# Side-chain choices in an antibody against a fimbrial protein

The starting design is an antibody Fv that sits across loops and strands of a fimbrial protein from Chitinimonas arctica. All structures and binding effects described here, however plausible, are computed rather than measured.

Target sequence: MPTFGKTCIAQADTWVPLYTAGAGKAPTFNLNMVNCSAGVVTVGFAIGTAGVTNGDRLEFNTPLDPAGQISNVLERTGIQMSAGESIYVRASAANVVDARAYGYED

Starting design: VH: EVQLVQSGAEVKKPGSSVKVSCKASGGIFSELIISWVRQAPGQGLEWMGVILHGVGWINYAQKFQGRVTITADESTSTAYMELSSLRSEDTAVYYCARKDLLNPPSHYWGQGTLVTVSS VL: NFMLTQPHSVSESPGKTVTISCTRSSGNIGLYEVQWYQQRPGSAPTTVIYENNERPSGVPDRFSGSIDSSSNSASLTISGLKTEDEADYYCQSSDGKTSAKVFGGGTKLTVL

Predicted structure:
Amino acid sequence: MPTFGKTCIAQADTWVPLYTAGAGKAPTFNLNMVNCSAGVVTVGFAIGTAGVTNGDRLEFNTPLDPAGQISNVLERTGIQMSAGESIYVRASAANVVDARAYGYED
Amino acid sequence: EVQLVQSGAEVKKPGSSVKVSCKASGGIFSELIISWVRQAPGQGLEWMGVILHGVGWINYAQKFQGRVTITADESTSTAYMELSSLRSEDTAVYYCARKDLLNPPSHYWGQGTLVTVSS
Amino acid sequence: NFMLTQPHSVSESPGKTVTISCTRSSGNIGLYEVQWYQQRPGSAPTTVIYENNERPSGVPDRFSGSIDSSSNSASLTISGLKTEDEADYYCQSSDGKTSAKVFGGGTKLTVL
């Protein structure tokens, strides 16, 4: 599956855009987020249009364990989005969470 | 008993440094986001920086970059803010504030520490 | 860098509703969570809203927060005003480049 977007989340407590679906597209994707740090962080995931508002969040303040522990990864699969929508990701600390969306679009 | 307790008031001369402590009780120290905020007399709140000790994340306001150092000692559950090269305009009440990463809505402010810079 | 602009002061009568605005000068406010703080004279601040619209334990539900992406602003709404609500109120949000926090200039609420 092609990568739609990837990042190491550089801004704490910020909805960082990962990918925006083009006109006429209906993407289906998987999302992976991994805590690369030695401490607990929280993460979030949303699909929104020009930002994140109520109802856009699919994950919010979800704890990820330190690297090497059992629950250090968030994975969500089979996610669909509409044209003009964006994938947003967030973390409670800068530069410690990697995020990647994989999938295909028509 | 879940609180932040700051060190006492200090009087400093221009050019010196001050180190304010902030002892956290309750919760898991490595999961506390601890912020430092100051307020000059009659002025608004001014953000100085933040530490999340468990992940090694520290961030400073640009204005204080090079003069401020934020540290933590997990064994004593204490955060520190050190401001160097003090000037009279650094006279302010210095606050620490905490947010428990996994236990919202746990939002507490310390009592404040008055730092007076005078010749 | 960016600014958060608040009215210098607002006033309203007990029992009424007041809204304090917080307008972001650049960047989409919907990407950066807004906190609201109350400070009574001579006291440390307290958090009344975090993450746009969440209340810490012990904050009455007559305090509410909202975001309006079209005006690039946040609002703190206080209904059923009480004389004890007379205080300074500060909004806070994050810089999108550095993740530094920025406070608004503060709003003095007078309950007449």

H: and L: mark the antibody's heavy and light chains, each numbered sequentially. Target residues carry no prefix.

In CDR-H2, H:Trp57 covers Ala12, Ala93 and Ala94, while H:Gly54 makes a backbone hydrogen bond with Gly39. CDR-H3 rests against Thr42 and Pro63. The light chain meets Thr14, Trp15, Phe60 and Tyr88, and salt bridges join L:Glu33 to Arg90 and L:Lys101 to Asp13.

Each mutant is built from and compared with the reference, the best design so far.

## 1. H:Leu101Phe

What does an aromatic ring do here in CDR-H3? The mutant scores far below the reference. Leucine lies against Thr42 on a target strand, where phenylalanine may be too bulky, but the mutant cannot be placed reliably.

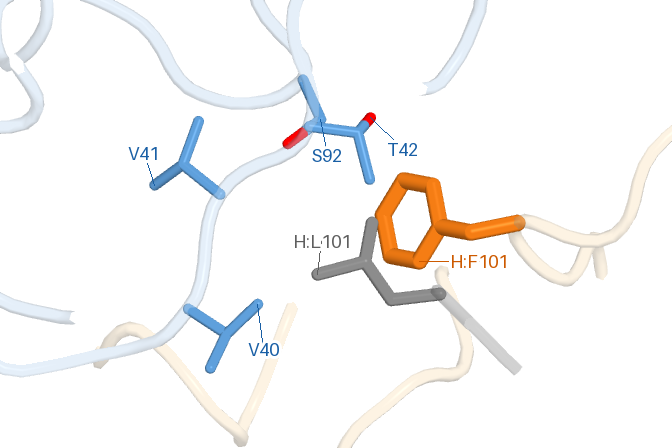
H:Leu101Phe, with the old side chain gray, the new one orange, and target residues Val40, Val41, Thr42 and Ser92 blue. Only one of the repeated predictions is pictured each time, with dashes for its possible hydrogen bonds; only those that persist from model to model count as bonds in the text.

## 2. L:Leu31Ile

How does leucine's isomer fare in CDR-L1? It comes out far behind in the prediction. Leucine contacts Trp15 and Tyr88 and shares a backbone hydrogen bond with Trp15. Branching nearer the backbone may disturb that fit, though the mutant's placement is uncertain.

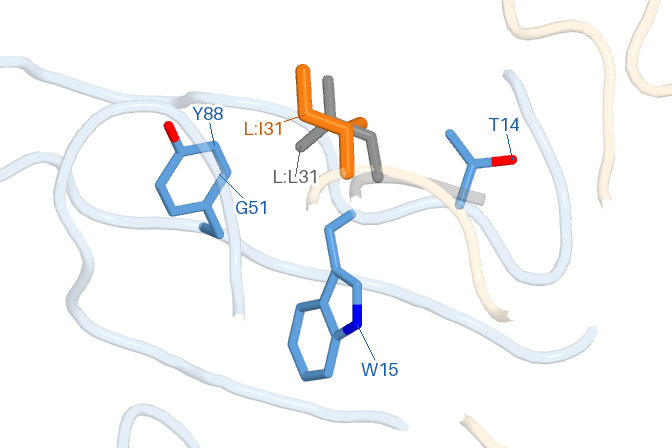
L:Leu31Ile beside target Thr14, Trp15 and Tyr88.

## 3. H:Lys99Arg

Does it matter which positive residue CDR-H3 carries? Arginine scores above lysine and gives the new reference. Lysine has no steady contact, whereas arginine forms a salt bridge with Asp13, probably helped by its broad guanidinium group. Elsewhere, L:Glu51 trades its hydrogen bond to Asn61 for a salt bridge with Arg90, and L:Glu33 leaves Phe60.

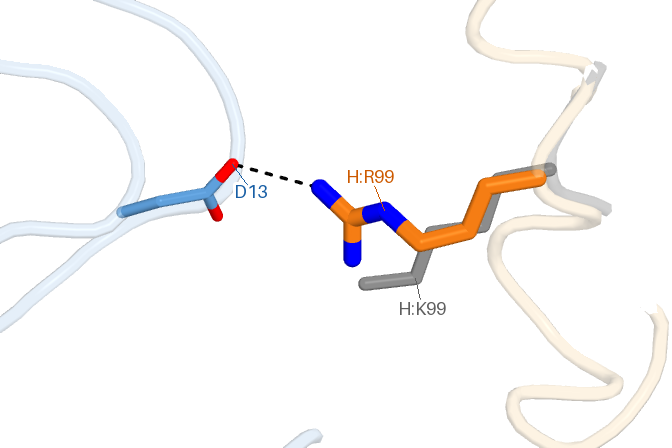
H:Lys99Arg beside target Asp13.

## 4. L:Gly30Asp, L:Glu33His and L:Glu51Trp

What follows from rearranging charges in CDR-L1 and CDR-L2? The mutant falls far behind, with no dependable structure for the complex. Both glutamates pair with Arg90 in the reference, so losing them is a plausible cause, although the new aspartate could also contribute.

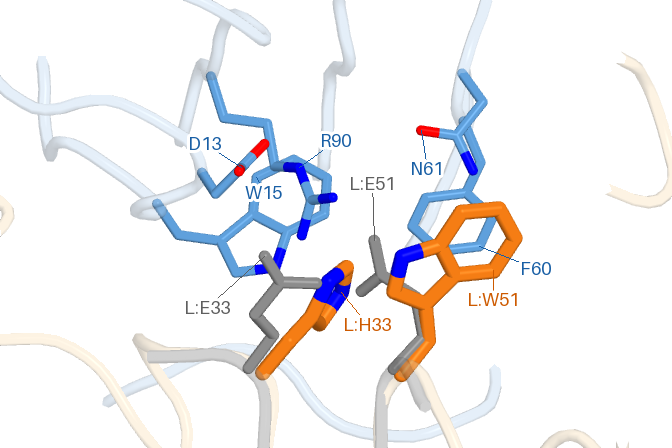
L:Glu33His and L:Glu51Trp, overlaid on the reference pose, near target Asp13, Phe60 and Arg90.

## 5. H:Phe29Leu, L:Glu54Gln and L:Ser94Glu

What if CDR-H1, CDR-L2 and CDR-L3 change together? The result scores far below the reference and lacks a trustworthy placement. None of the original residues steadily touches the target, so lost contacts do not explain it. L:Glu94 might repel nearby Asp13, but its effect is not isolated.

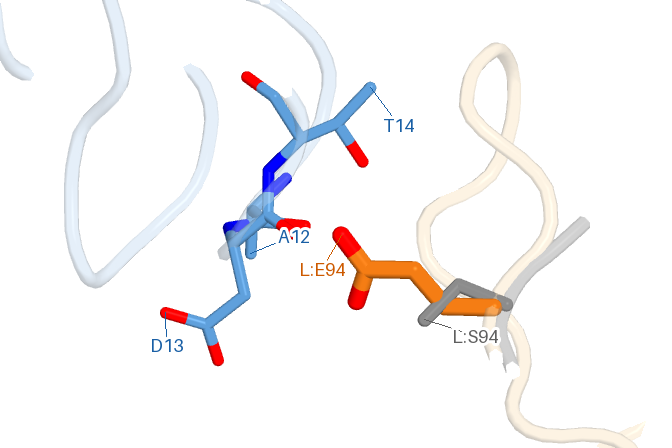
L:Ser94Glu, overlaid on the reference pose, near target Ala12, Asp13 and Thr14.

## 6. H:Arg99Glu

How does CDR-H3 respond to a charge reversal? This mutant comes out far behind. Its position on the target is unresolved, but glutamate cannot keep arginine's salt bridge with Asp13 and would probably repel it.

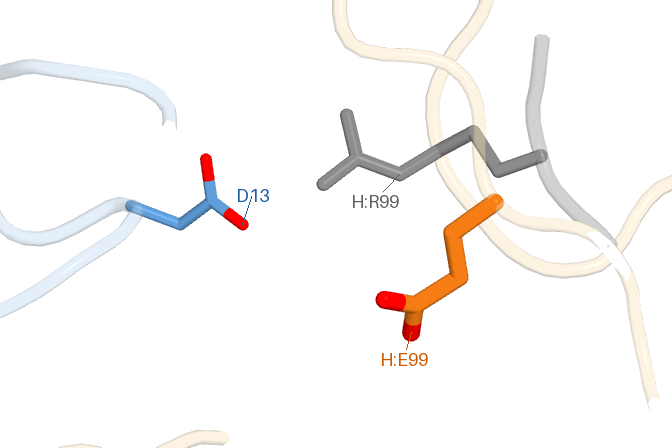
H:Arg99Glu, overlaid on the reference pose, near target Asp13.

## 7. H:Leu52Asn

What does a polar side chain do here in CDR-H2? It scores about level, and the reference stays. Leucine and asparagine both only graze Ser92 and Ala93, which suggests that little depends on this contact.

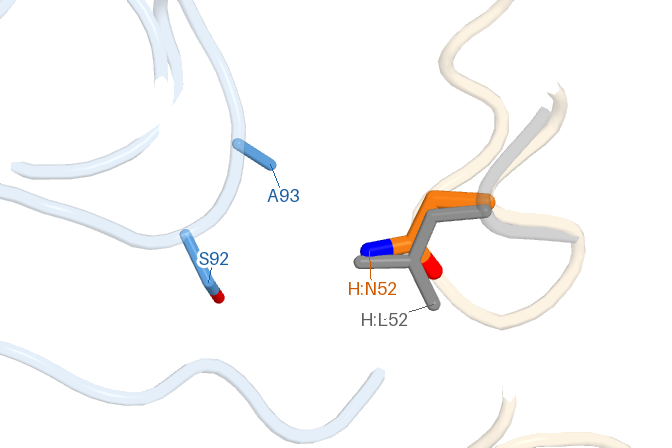
H:Leu52Asn beside target Ser92 and Ala93.

## 8. H:Glu31Trp

How does a large aromatic fare in CDR-H1? It lands far below the reference. Tryptophan lies against Val40, which glutamate only brushes, but H:Leu102 loses Val40 and L:Glu51 loses Arg90. Those losses may outweigh the gains, which include a salt bridge from L:Lys101 to Asp13.

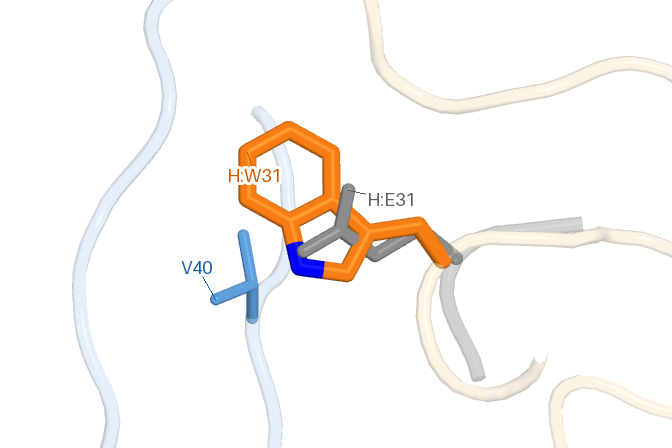
H:Glu31Trp beside target Val40.

## 9. L:Gly30Val

What happens when this CDR-L1 glycine becomes valine? The prediction puts it far behind. Glycine skims Trp15 and Val52, whereas valine contacts Gly51, and L:Glu51 swaps Arg90 for Asn61. Valine's branching next to the backbone may suit the loop poorly, but the contacts alone do not explain so large a drop.

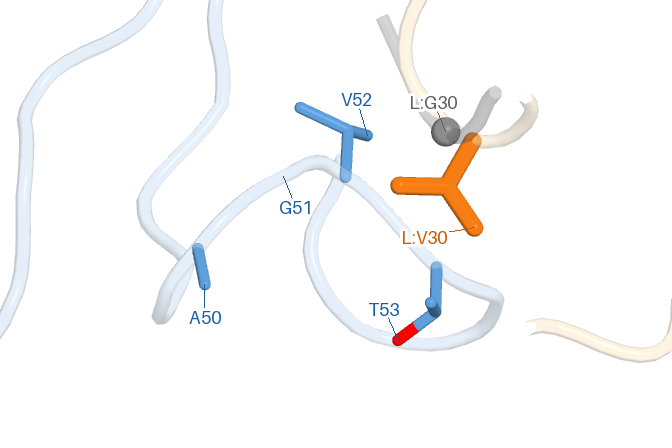
L:Gly30Val beside target Ala50, Gly51, Val52 and Thr53.

## 10. H:Leu52Phe, H:Trp57Leu and L:Glu33Gln

What comes of moving CDR-H2's aromatic bulk while neutralizing a CDR-L1 charge? The mutant scores far below the reference. H:Phe52 settles against Ser92 and Ala93, but H:Leu57 hardly reaches the alanine patch that tryptophan covers. L:Gln33 meets Trp15 and lacks the Arg90 salt bridge. The antibody also shifts, losing its backbone bond to Gly39. No single mutation can be blamed.

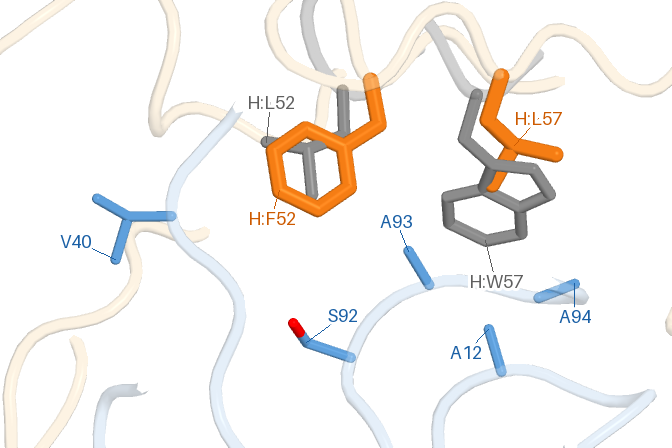
H:Trp57Leu and H:Leu52Phe near target Ala12, Ser92, Ala93 and Ala94.

## 11. H:Leu102Arg, L:Tyr32Phe and L:Ser94Val

How does another CDR-H3 arginine combine with less polar CDR-L1 and CDR-L3 residues? The mutant comes out ahead, and all three mutations enter the reference. H:Arg102 keeps leucine's contact with Val40, reaches Pro63 and pairs with the negative Asp65. L:Phe32 rests on Thr14 as tyrosine does, while L:Val94 lightly meets Ala12, Asp13 and Thr14. L:Lys101 also regains its Asp13 salt bridge. The credit belongs to the combination.

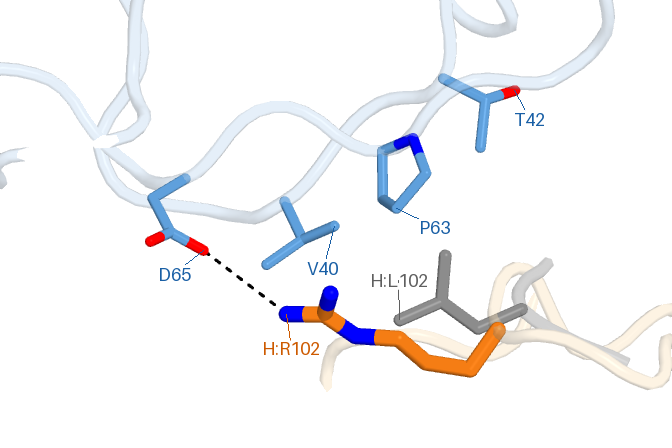
H:Leu102Arg near target Val40, Pro63 and Asp65.

## 12. H:Arg99Ser, L:Glu33Gln and L:Ser99Lys

What if CDR-H3 and CDR-L1 each lose a charge while CDR-L3 gains one? The mutant trails far behind and cannot be positioned with confidence. Serine cannot replace arginine's salt bridge to Asp13, and lysine may not fit where L:Ser99 hydrogen-bonds to the Ala12 backbone. The individual effects remain unknown.

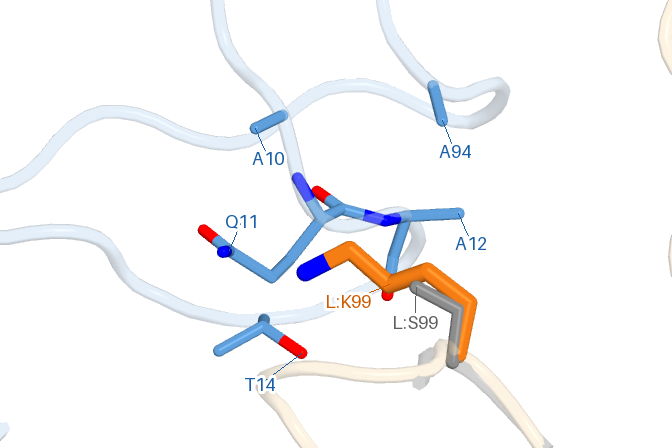
L:Ser99Lys, overlaid on the reference pose, near target Gln11, Ala12 and Ala94.

## 13. L:Gly30Leu

What happens when the CDR-L1 glycine becomes leucine? The mutant scores above the reference and replaces it. Where glycine makes only glancing contact, leucine lies against Gly51 and Thr53, and its backbone hydrogen-bonds to that of Val52. L:Glu33 also leaves the like-charged Asp13 and hydrogen-bonds to Trp15. Leucine branches farther out than valine, which may explain their different outcomes, although they enter different references.

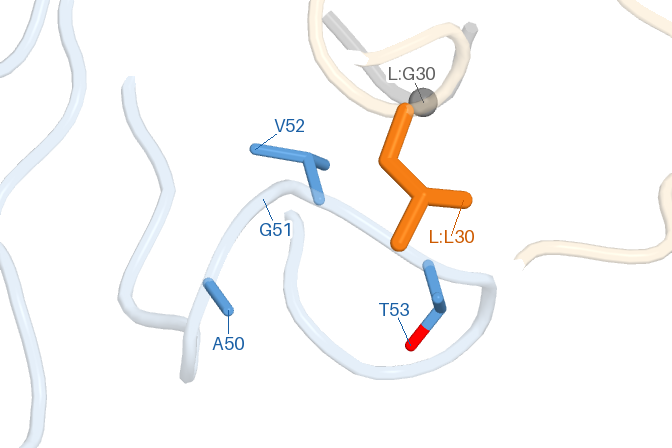
L:Gly30Leu beside target Gly51, Val52 and Thr53.

## 14. H:Ile33Asn, L:Leu31Gly and L:Val94Thr

How do less hydrophobic residues fare in CDR-H1, CDR-L1 and CDR-L3? Together they come out behind. L:Gly31 keeps the backbone bond to Trp15 but loses Tyr88, H:Asn33 gives up a faint touch on Ser92, and L:Thr94 sits much like valine. Losing Tyr88 is a plausible cost, though not tested alone.

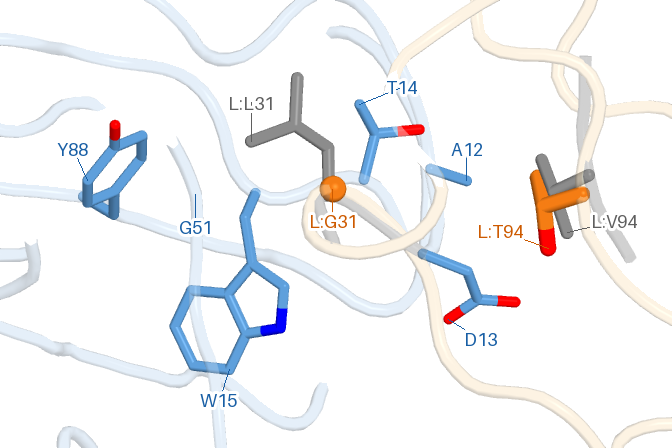
L:Leu31Gly and L:Val94Thr near target Asp13, Trp15 and Tyr88.

## 15. H:Ile33Leu

Does branching matter at this CDR-H1 position? The mutant roughly ties with the reference and is not kept. Either isomer makes only marginal contact with Ser92.

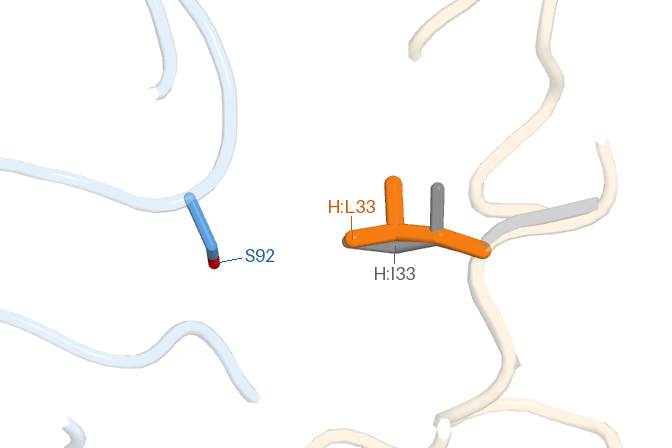
H:Ile33Leu beside target Ser92.

## 16. L:Phe32Ile

What if an aliphatic side chain replaces this CDR-L1 ring? The prediction is about even, so phenylalanine stays. Both residues lean on Thr14, suggesting that this contact needs no ring.

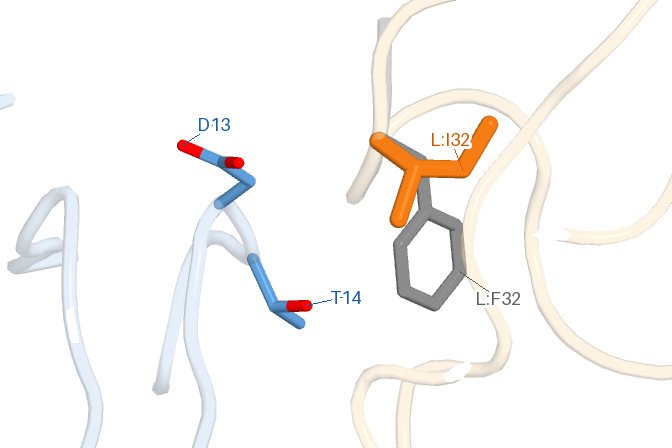
L:Phe32Ile beside target Asp13 and Thr14.

## 17. H:Leu101His, L:Asn28Tyr and L:Leu30His

What do added rings do in CDR-H3 and CDR-L1? The mutant scores far below the reference, with no reliable binding arrangement predicted. It replaces the leucine against Val40 and Thr42, the asparagine bonded to Ala50's backbone, and the leucine against Gly51 and Thr53. A rigid, polar ring could fit poorly at any of these sites.

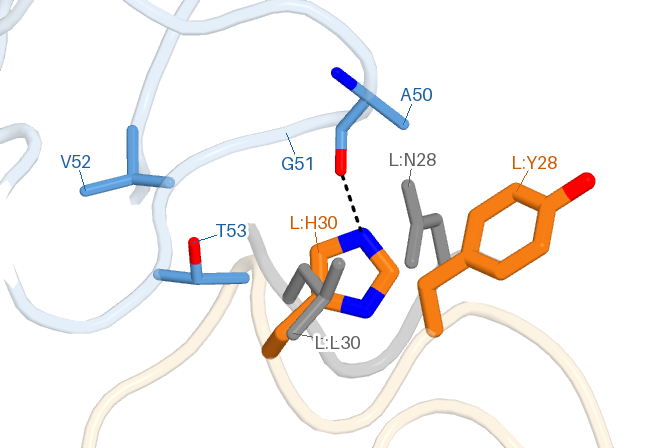
L:Leu30His and L:Asn28Tyr near target Ala50, Gly51, Val52 and Thr53.

## 18. H:Pro104His

What does replacing this CDR-H3 proline do? The mutant comes out about level, leaving the reference unchanged. Neither residue steadily engages the target.

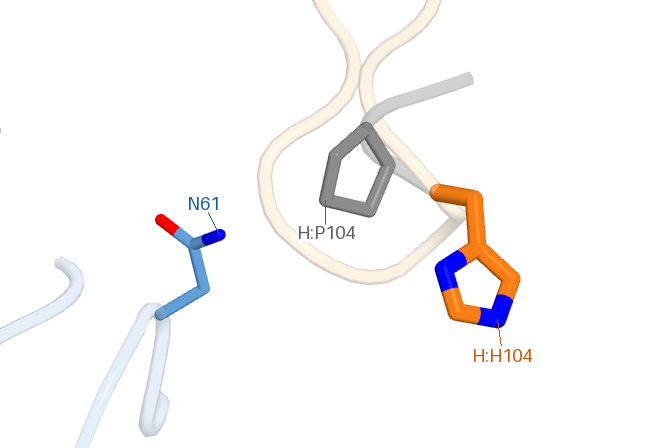
H:Pro104His with target Asn61.

## What the predictions favor

The best design is mutant 13, which scores far above the start and has a confidently predicted interface. It carries H:Lys99Arg, H:Leu102Arg, L:Gly30Leu, L:Tyr32Phe and L:Ser94Val.

Final design: VH: EVQLVQSGAEVKKPGSSVKVSCKASGGIFSELIISWVRQAPGQGLEWMGVILHGVGWINYAQKFQGRVTITADESTSTAYMELSSLRSEDTAVYYCARRDLRNPPSHYWGQGTLVTVSS VL: NFMLTQPHSVSESPGKTVTISCTRSSGNILLFEVQWYQQRPGSAPTTVIYENNERPSGVPDRFSGSIDSSSNSASLTISGLKTEDEADYYCQSVDGKTSAKVFGGGTKLTVL

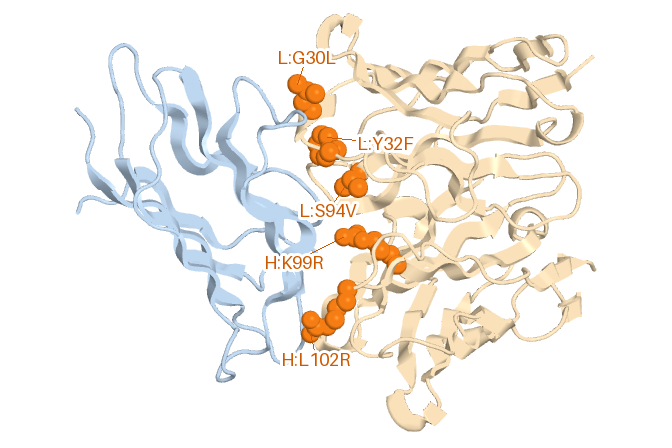
The final complex, with the target pale blue, the binder pale orange, and side chains that differ from the start as orange spheres.

Single mutations give the clearest preferences: H:Arg99 facing Asp13, L:Leu30 along the Gly51 to Thr53 loop, L:Leu31 by Trp15 and Tyr88, and H:Leu101 against Val40 and Thr42.

With less certainty, combined mutations favor keeping the broad ring of H:Trp57 over the alanine patch, acidic L:Glu33 and L:Glu51 around Phe60 and Arg90, and small, polar L:Asn28 and L:Ser99 for hydrogen bonds to the target backbone. H:Arg102 belongs to a favorable combination, but in the final model it contacts Pro63 without the Asp65 salt bridge.

The predictions tolerate H:Leu33, H:Asn52, H:His104 and L:Ile32. They disfavor glutamate in place of H:Arg99, the beta-branched L:Val30 and L:Ile31, and the aromatic bulk of H:Trp31 and H:Phe101.